Researcher: The target is a nitroreductase family deazaflavin-dependent oxidoreductase: MSDFNDWNSKIIDEFRAKGGKGLAQFGDALLLLHHTGARSGVERVSPLAYFDDGDRLVIVASKGGAPQNPDWFYNLKAHPDTKIEVGTETRAVRAAEIAGDDYEQTWARVTAAMPGFADYQTKTTRRIPLVALHGVE

The starting minibinder has 67 residues: SYEGYSPSLLKEIRELEDFLVKTLLKYGVKDRKEAERIAEERVEISFDAGFSVEAAKKLYVELAKNQ

Co-folded model of the target and the binder:
């Protein structure tokens, strides 16, 4: 009766139709991450909240505080050169996991701006990864 | 299915699934079992995207109304 298409696709369509500002009333700024299946090689597009860290963007592998990392985290490890859609722009980027002291400092900035990620960390024993997206042009 | 999930996260997941089931039934899905299957799939997608429970609820209402 009701026709519920893949809601990921509906989110993507809304994002693109509204110049990257779709769903802003529902929370944080979104980008569209293009990522390639680590095993399958299948290309995917996923909407993700992001933190603008100046010369790089940061995405958070929180999966709501679940005990597993999201699939896109592993896909980016396998295929780190990709692209994102931010606003109306498509940017070539290289993904890199943030580690060491950079992690601690970046986590502090991210959770100050987006407190929900600190809440997600309370729900799991895994250290939630941060991934930097660096422009490559 | 939810092995290793914290009690507080399981509570939020149940709340969101229950909300989505009710919303789907309200806006045209006839069968509760079908609504439950849809809700389980869609909650996972929301968490992958990083939506809060409150943001996901608002999104679900908008999507259900427009179907």
């Amino acid at each position: 009766m009701s026709d519920f298409n893949d809601w990921n696709s509906k989110i993507i369509d809304e994002f693109r139709a509204k110049g990257g500002k779709g769903l802003a009333q529902f929370g944080d700024a979104l980008l569209l991450l293009h990522h390639t299946g680590a095993r399958s090689g299948v290309e995917r597009v996923s909407p993700l909240a992001y933190f603008d860290d100046g010369d790089r963007l940061v995405i958070v592998a929180s999966k709501g505080g679940a005990p597993q990392n999201p699939d896109w985290f592993y896909n980016l490890k396998a295929h780190p050169d990709t692209k994102i859609e931010v606003g109306t722009e498509t940017r070539a980027v290289r993904a890199a996991e943030i580690a060491g002291d950079d992690y601690e400092q970046t986590w502090a900035r991210v959770t100050a701006a987006m407190p929900g990620f600190a809440d997600y960390q309370t729900k799991t024993t895994r250290r939630i990864p941060l991934v930097a997206l660096h422009g490559v042009e | 299915s939810y092995e290793g999930y914290s009690p507080s996260l399981l509570k939020e997941i149940r709340e969101l699934e229950d909300f989505l089931v009710k919303t789907l039934l309200k806006y045209g899905v006839k069968d509760r079992k079908e609504a439950e299957r849809i809700a389980e799939e869609r909650v996972e997608i929301s968490f992958d995207a990083g939506f809060s429970v409150e943001a996901a609820k608002k999104l679900y209402v908008e999507l259900a109304k427009n179907q």

Where does it sit?

Modeller: Across a hydrophobic patch around target W7, I11 and F26, the target strand at A49, and the target loop from K63 to P67. All structures and outcomes here are computed, with no affinity measurements behind them.

Researcher: Binder R42 touches target W7 and hydrogen-bonds to F4's backbone; F47 touches target K63 and G64. Does R to K at position 42, with F to M at 47, outperform the start?

Modeller: Predicted performance is on par, so the start remains the parent. K42 keeps target W7 and bonds to N5's backbone; M47 keeps target K63.

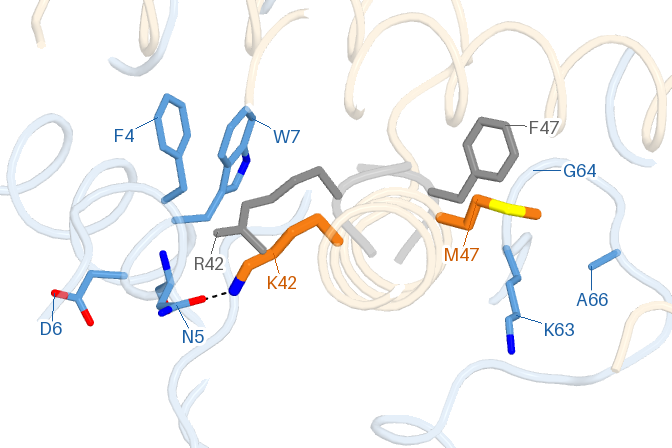
Substitutions at 42 and 47 (old gray, new orange) beside target W7 and K63 (blue). Only one of the repeated predictions is pictured each time, with dashes for its possible hydrogen bonds; the text counts only contacts that most of the models share.

Researcher: Binder D48 grazes target K63. Tell me if D to G at position 48, with R to Q at 42, compromises binding.

Modeller: No, predicted binding is intact. Q42 loses the backbone bond but retains target W7, suggesting that bond is dispensable.

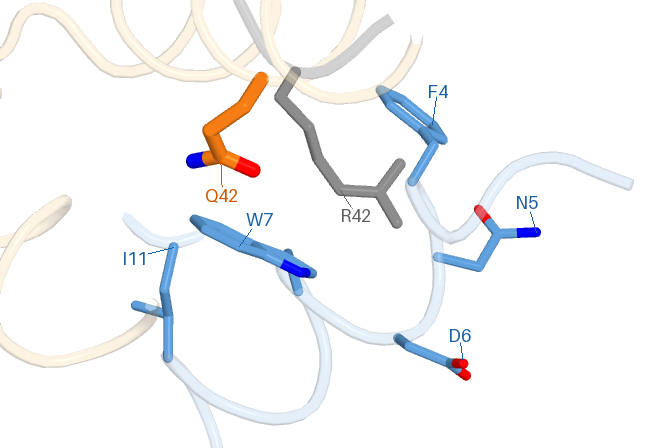
R to Q at 42, near target F4 and W7.

Researcher: Binder loop residue G50 brushes target Y120. Is binding preserved, improved or reduced following G to N at position 50 and F to Y at 47?

Modeller: Improved, in the prediction; this becomes the parent. Y47 keeps the same partners, while N50 hydrogen-bonds to target S62 and the V60 and K63 backbones, and meets F117. Those bonds plausibly help, though neither substitution is isolated.

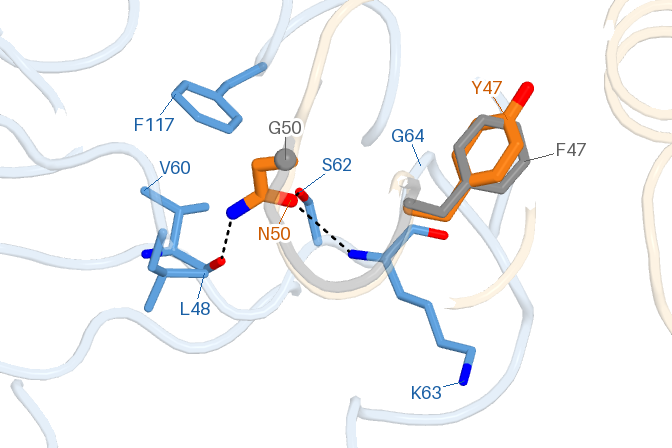
Substitutions at 47 and 50, near target V60, S62 and K63.

Researcher: Binder E3 skims target P67; R42 now touches target W7 and I11. After E to K at position 3 and R to Q at 42, how well does it bind?

Modeller: About as well as before, by prediction. K3 stays peripheral, and Q42 shifts to target F4, perhaps an even trade.

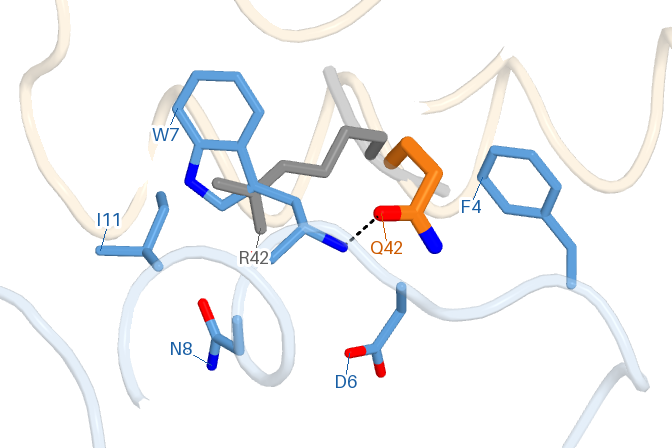
R to Q at 42, near target F4, W7 and I11.

Researcher: Binder Y5 lies against target A66 and P67 and hydrogen-bonds to Q68. Does Y to S at position 5, with N to M at 50, outperform the parent?

Modeller: It is predicted to underperform. S5 hardly reaches the target, and M50 touches target F117 and Y120 without asparagine's hydrogen bonds. Either loss could matter.

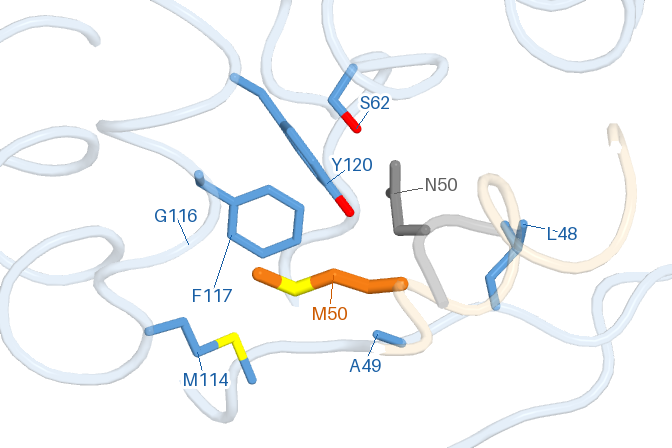
N to M at 50, near target S62, F117 and Y120.

Researcher: Binder S6 grazes target K123, with which binder E12 forms a salt bridge. Do S to M at position 6 and E to K at 12 compromise binding?

Modeller: Yes, severely in the prediction, and no reliable pose emerges. K12 might repel target K123, but M6 could also be responsible.

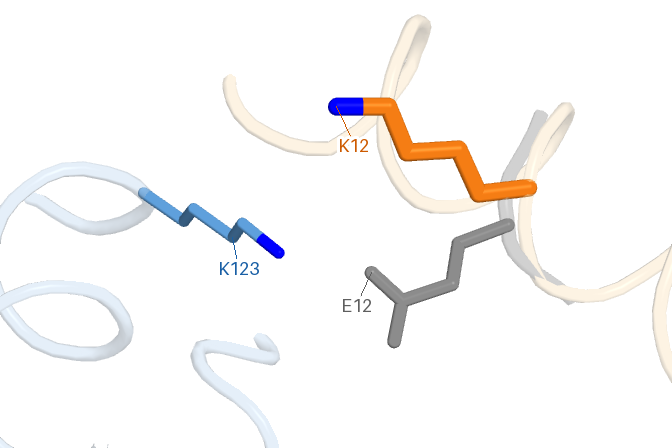
E to K at 12, overlaid on the parent's pose near target K123.

Researcher: Binder R37 lacks steady contacts; Y47 rests on target K63 and G64. What happens following R to L at position 37 and Y to T at 47?

Modeller: Predicted binding is reduced, and the pose is uncertain. Threonine may be too short to cover that target loop, though L37 could contribute.

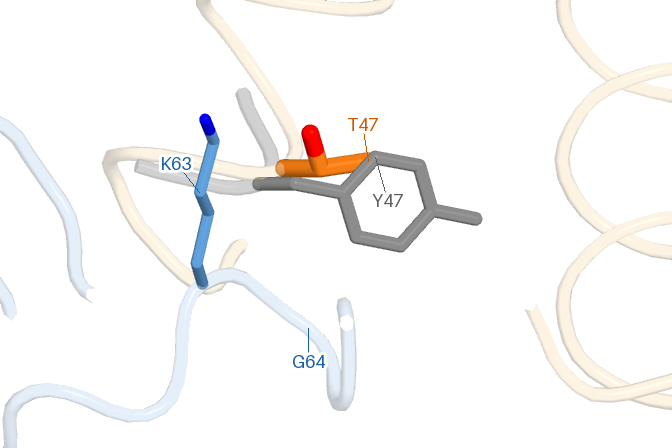
Y to T at 47, near target K63 and G64.

Researcher: Binder I45 touches target F4, and F51 target F26. How is binding after I to E at position 45, F to M at 51 and E to S at 12?

Modeller: Expected to be much the same. M51 keeps target F26, E45 grazes target N8, and other binder residues cover target F4. S12 loses the salt bridge, which therefore seems optional.

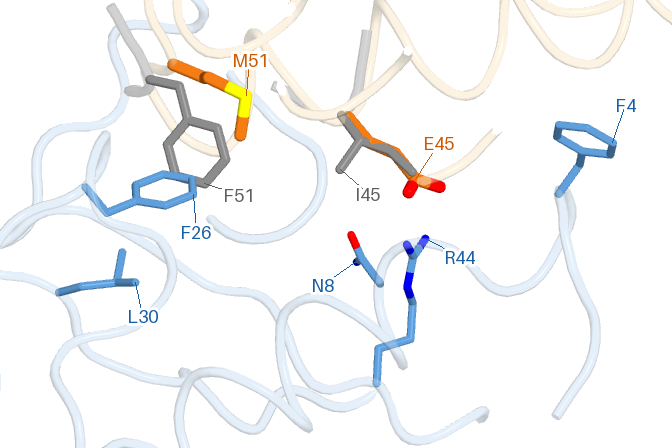
Substitutions at 45 and 51, near target F4, N8 and F26.

Researcher: Binder S1 has no steady partner; R42 still meets target W7 and I11. Does S to N at position 1, with R to M at 42, outperform the parent?

Modeller: Yes, by a large predicted margin, and both carry forward. M42 lies against target W7, joined by binder I38 and I45. A flexible nonpolar chain probably suits that ring better than a polar one, although N1, still without contacts, cannot be excluded.

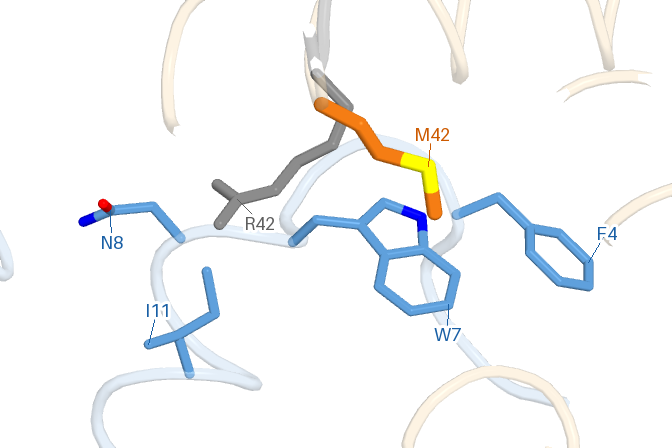
R to M at 42, near target W7 and I11.

Researcher: Binder S8 brushes target K123; E41 touches target N5. Do S to E at position 8 and E to K at 41 compromise binding?

Modeller: No, modelled binding is intact. E8 has no steady contact and K41 meets target F4, suggesting tolerant positions.

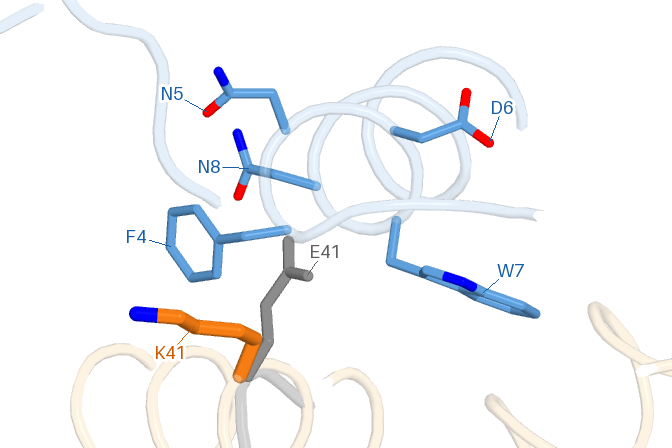
E to K at 41, near target F4 and N5.

Researcher: In binder helix 3, L63 touches target W7, K10, I11 and E14; A64 skims target W7. Is binding preserved following L to Y at position 63 and A to L at 64?

Modeller: It is predicted to fall. Yet Y63 adds hydrogen bonds to target E14 and K10's backbone, and L64 reaches target W7. Binder Y60 and Q67 lose contacts, so the bulk may displace neighbours.

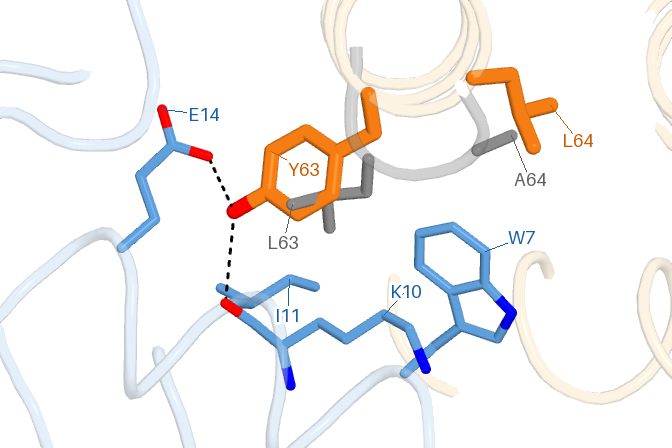
Substitutions at 63 and 64, near target W7, K10 and E14.

Researcher: Binder V29 touches target F4; V43 lacks steady contacts. After V to M at position 29, V to A at 43 and S to E at 8, how well does it bind?

Modeller: Better, by prediction, making this the parent. M29 keeps target F4, E8 and A43 make little or no contact, and binder Q67 gains a bond to target D3's backbone. The contacts single out no substitution.

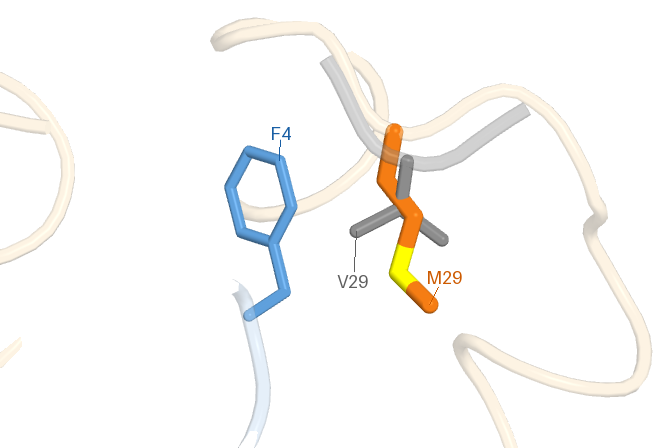
V to M at 29, near target F4.

Researcher: Binder M42 touches target W7, E44 salt-bridges target K63, and S52 grazes target D28. Does the variant with M to Y at position 42, E to Y at 44 and S to N at 52 outperform the parent?

Modeller: No, it is predicted to underperform badly. Y42 touches target W7 and I11, N52 stays marginal, and Y44 meets target K63 without pairing charges. The lost bridge or aromatic crowding could explain it.

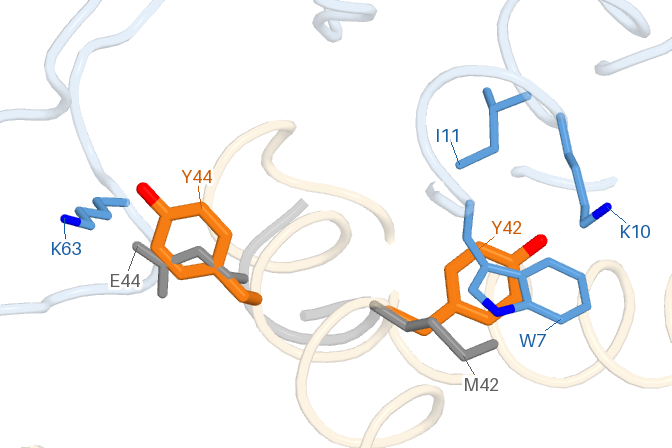
Substitutions at 42 and 44, near target W7 and K63.

Researcher: Binder Y5 bonds to target Q68; A55 touches target F26. Do Y to H at position 5, S to H at 52 and A to V at 55 compromise binding?

Modeller: Yes, predicted binding drops sharply. H52 has no steady partner and V55 adds target L23. H5 keeps target A66 and P67 but loses the Q68 bond, one possible cause.

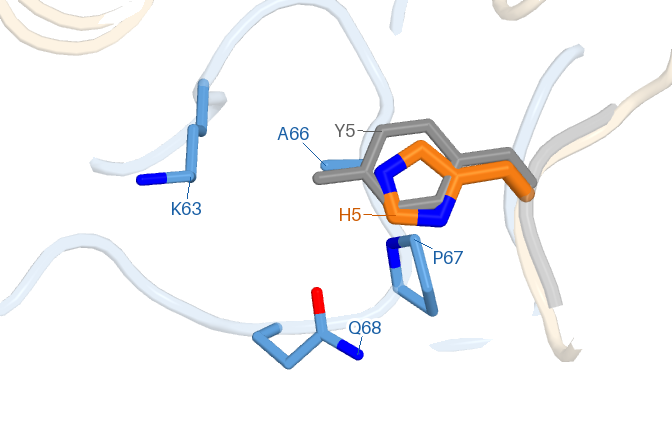
Y to H at 5, near target A66, P67 and Q68.

Researcher: Binder A49 pairs backbones with target A49, F51 touches target I11, L30 and P47, and Y27 brushes target F4. What follows from A to P at position 49, F to I at 51 and Y to S at 27?

Modeller: Greatly reduced predicted binding, with no dependable pose. Proline lacks an amide hydrogen and may disrupt the backbone pairing, though the other substitutions could share responsibility.

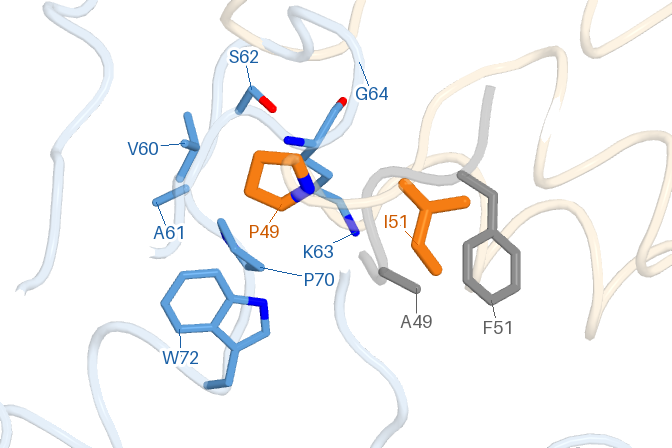
Substitutions at 49 and 51, overlaid on the parent's pose near target S62 and W72.

Researcher: Binder L59 touches target I11 and L23. How is binding after L to A at position 59, L to F at 63 and A to I at 64?

Modeller: Expected to be far weaker. A59 touches only target F26, F63 adds target L23, and I64 skims target F4. Redistributing bulk probably unsettles helix 3.

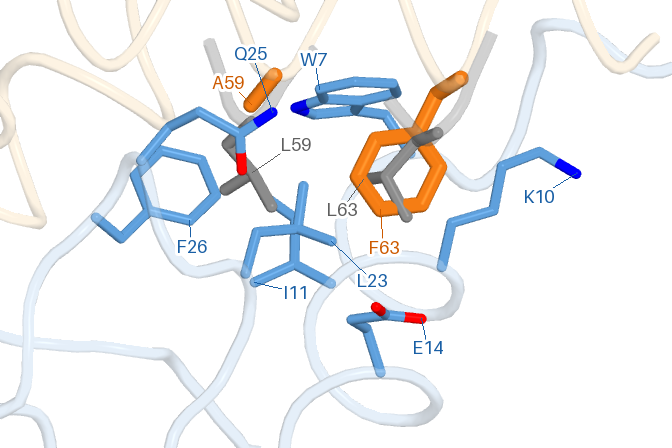
Substitutions at 59 and 63, near target I11, L23 and F26.

Researcher: Binder N50 bonds to target S62 and V60; binder Y60 touches target W7 and I11. Does N to F at position 50, with Y to V at 60, outperform the parent?

Modeller: No, it falls far short in the prediction. F50 moves to target D28 and L30, binder V60 misses target I11, and both salt bridges to target K63 disappear. Lost polar anchoring and thinner packing may both count.

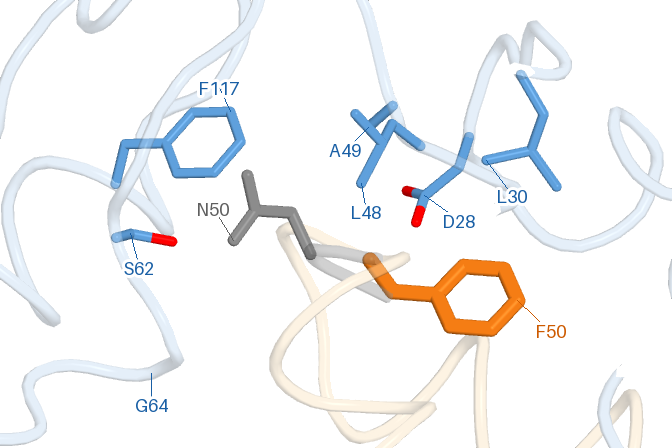
N to F at 50, near target D28, L30 and S62.

Researcher: Which design is best overall?

Modeller: The one carrying N1, E8, M29, M42, A43, Y47 and N50, predicted to bind far better than the start: NYEGYSPELLKEIRELEDFLVKTLLKYGMKDRKEAERIAEEMAEISYDANFSVEAAKKLYVELAKNQ

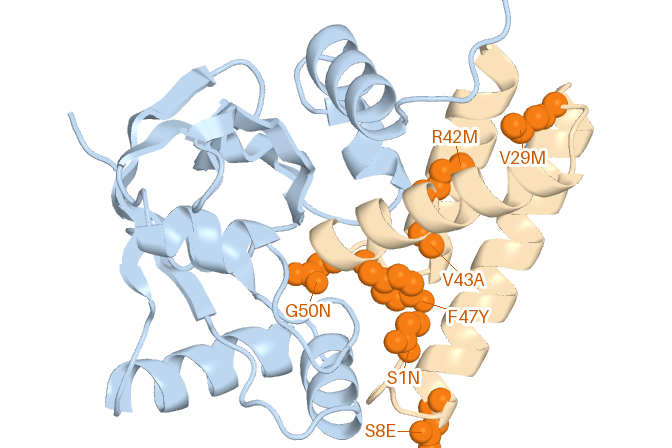
The final complex, target pale blue and binder pale orange, with substituted side chains as orange spheres.

Researcher: What does this target want from a binder?

Modeller: The predictions favor hydrophobic cover for target F4, W7 and I11, supplied by binder M29, M42, F51, L59, Y60 and L63. Around target S62 and K63, they favor hydrogen-bonding asparagine at binder position 50, an aromatic at 47 and acids at 44 and 48. Binder A49 pairs with the target strand, and Y5 reaches target Q68.

They disfavor variants with hydrophobic residues at 50, proline at 49, lysine at 12, shorter side chains at 5, or extra bulk at 63 and 64. Because the substitutions come in groups, each preference remains an inference.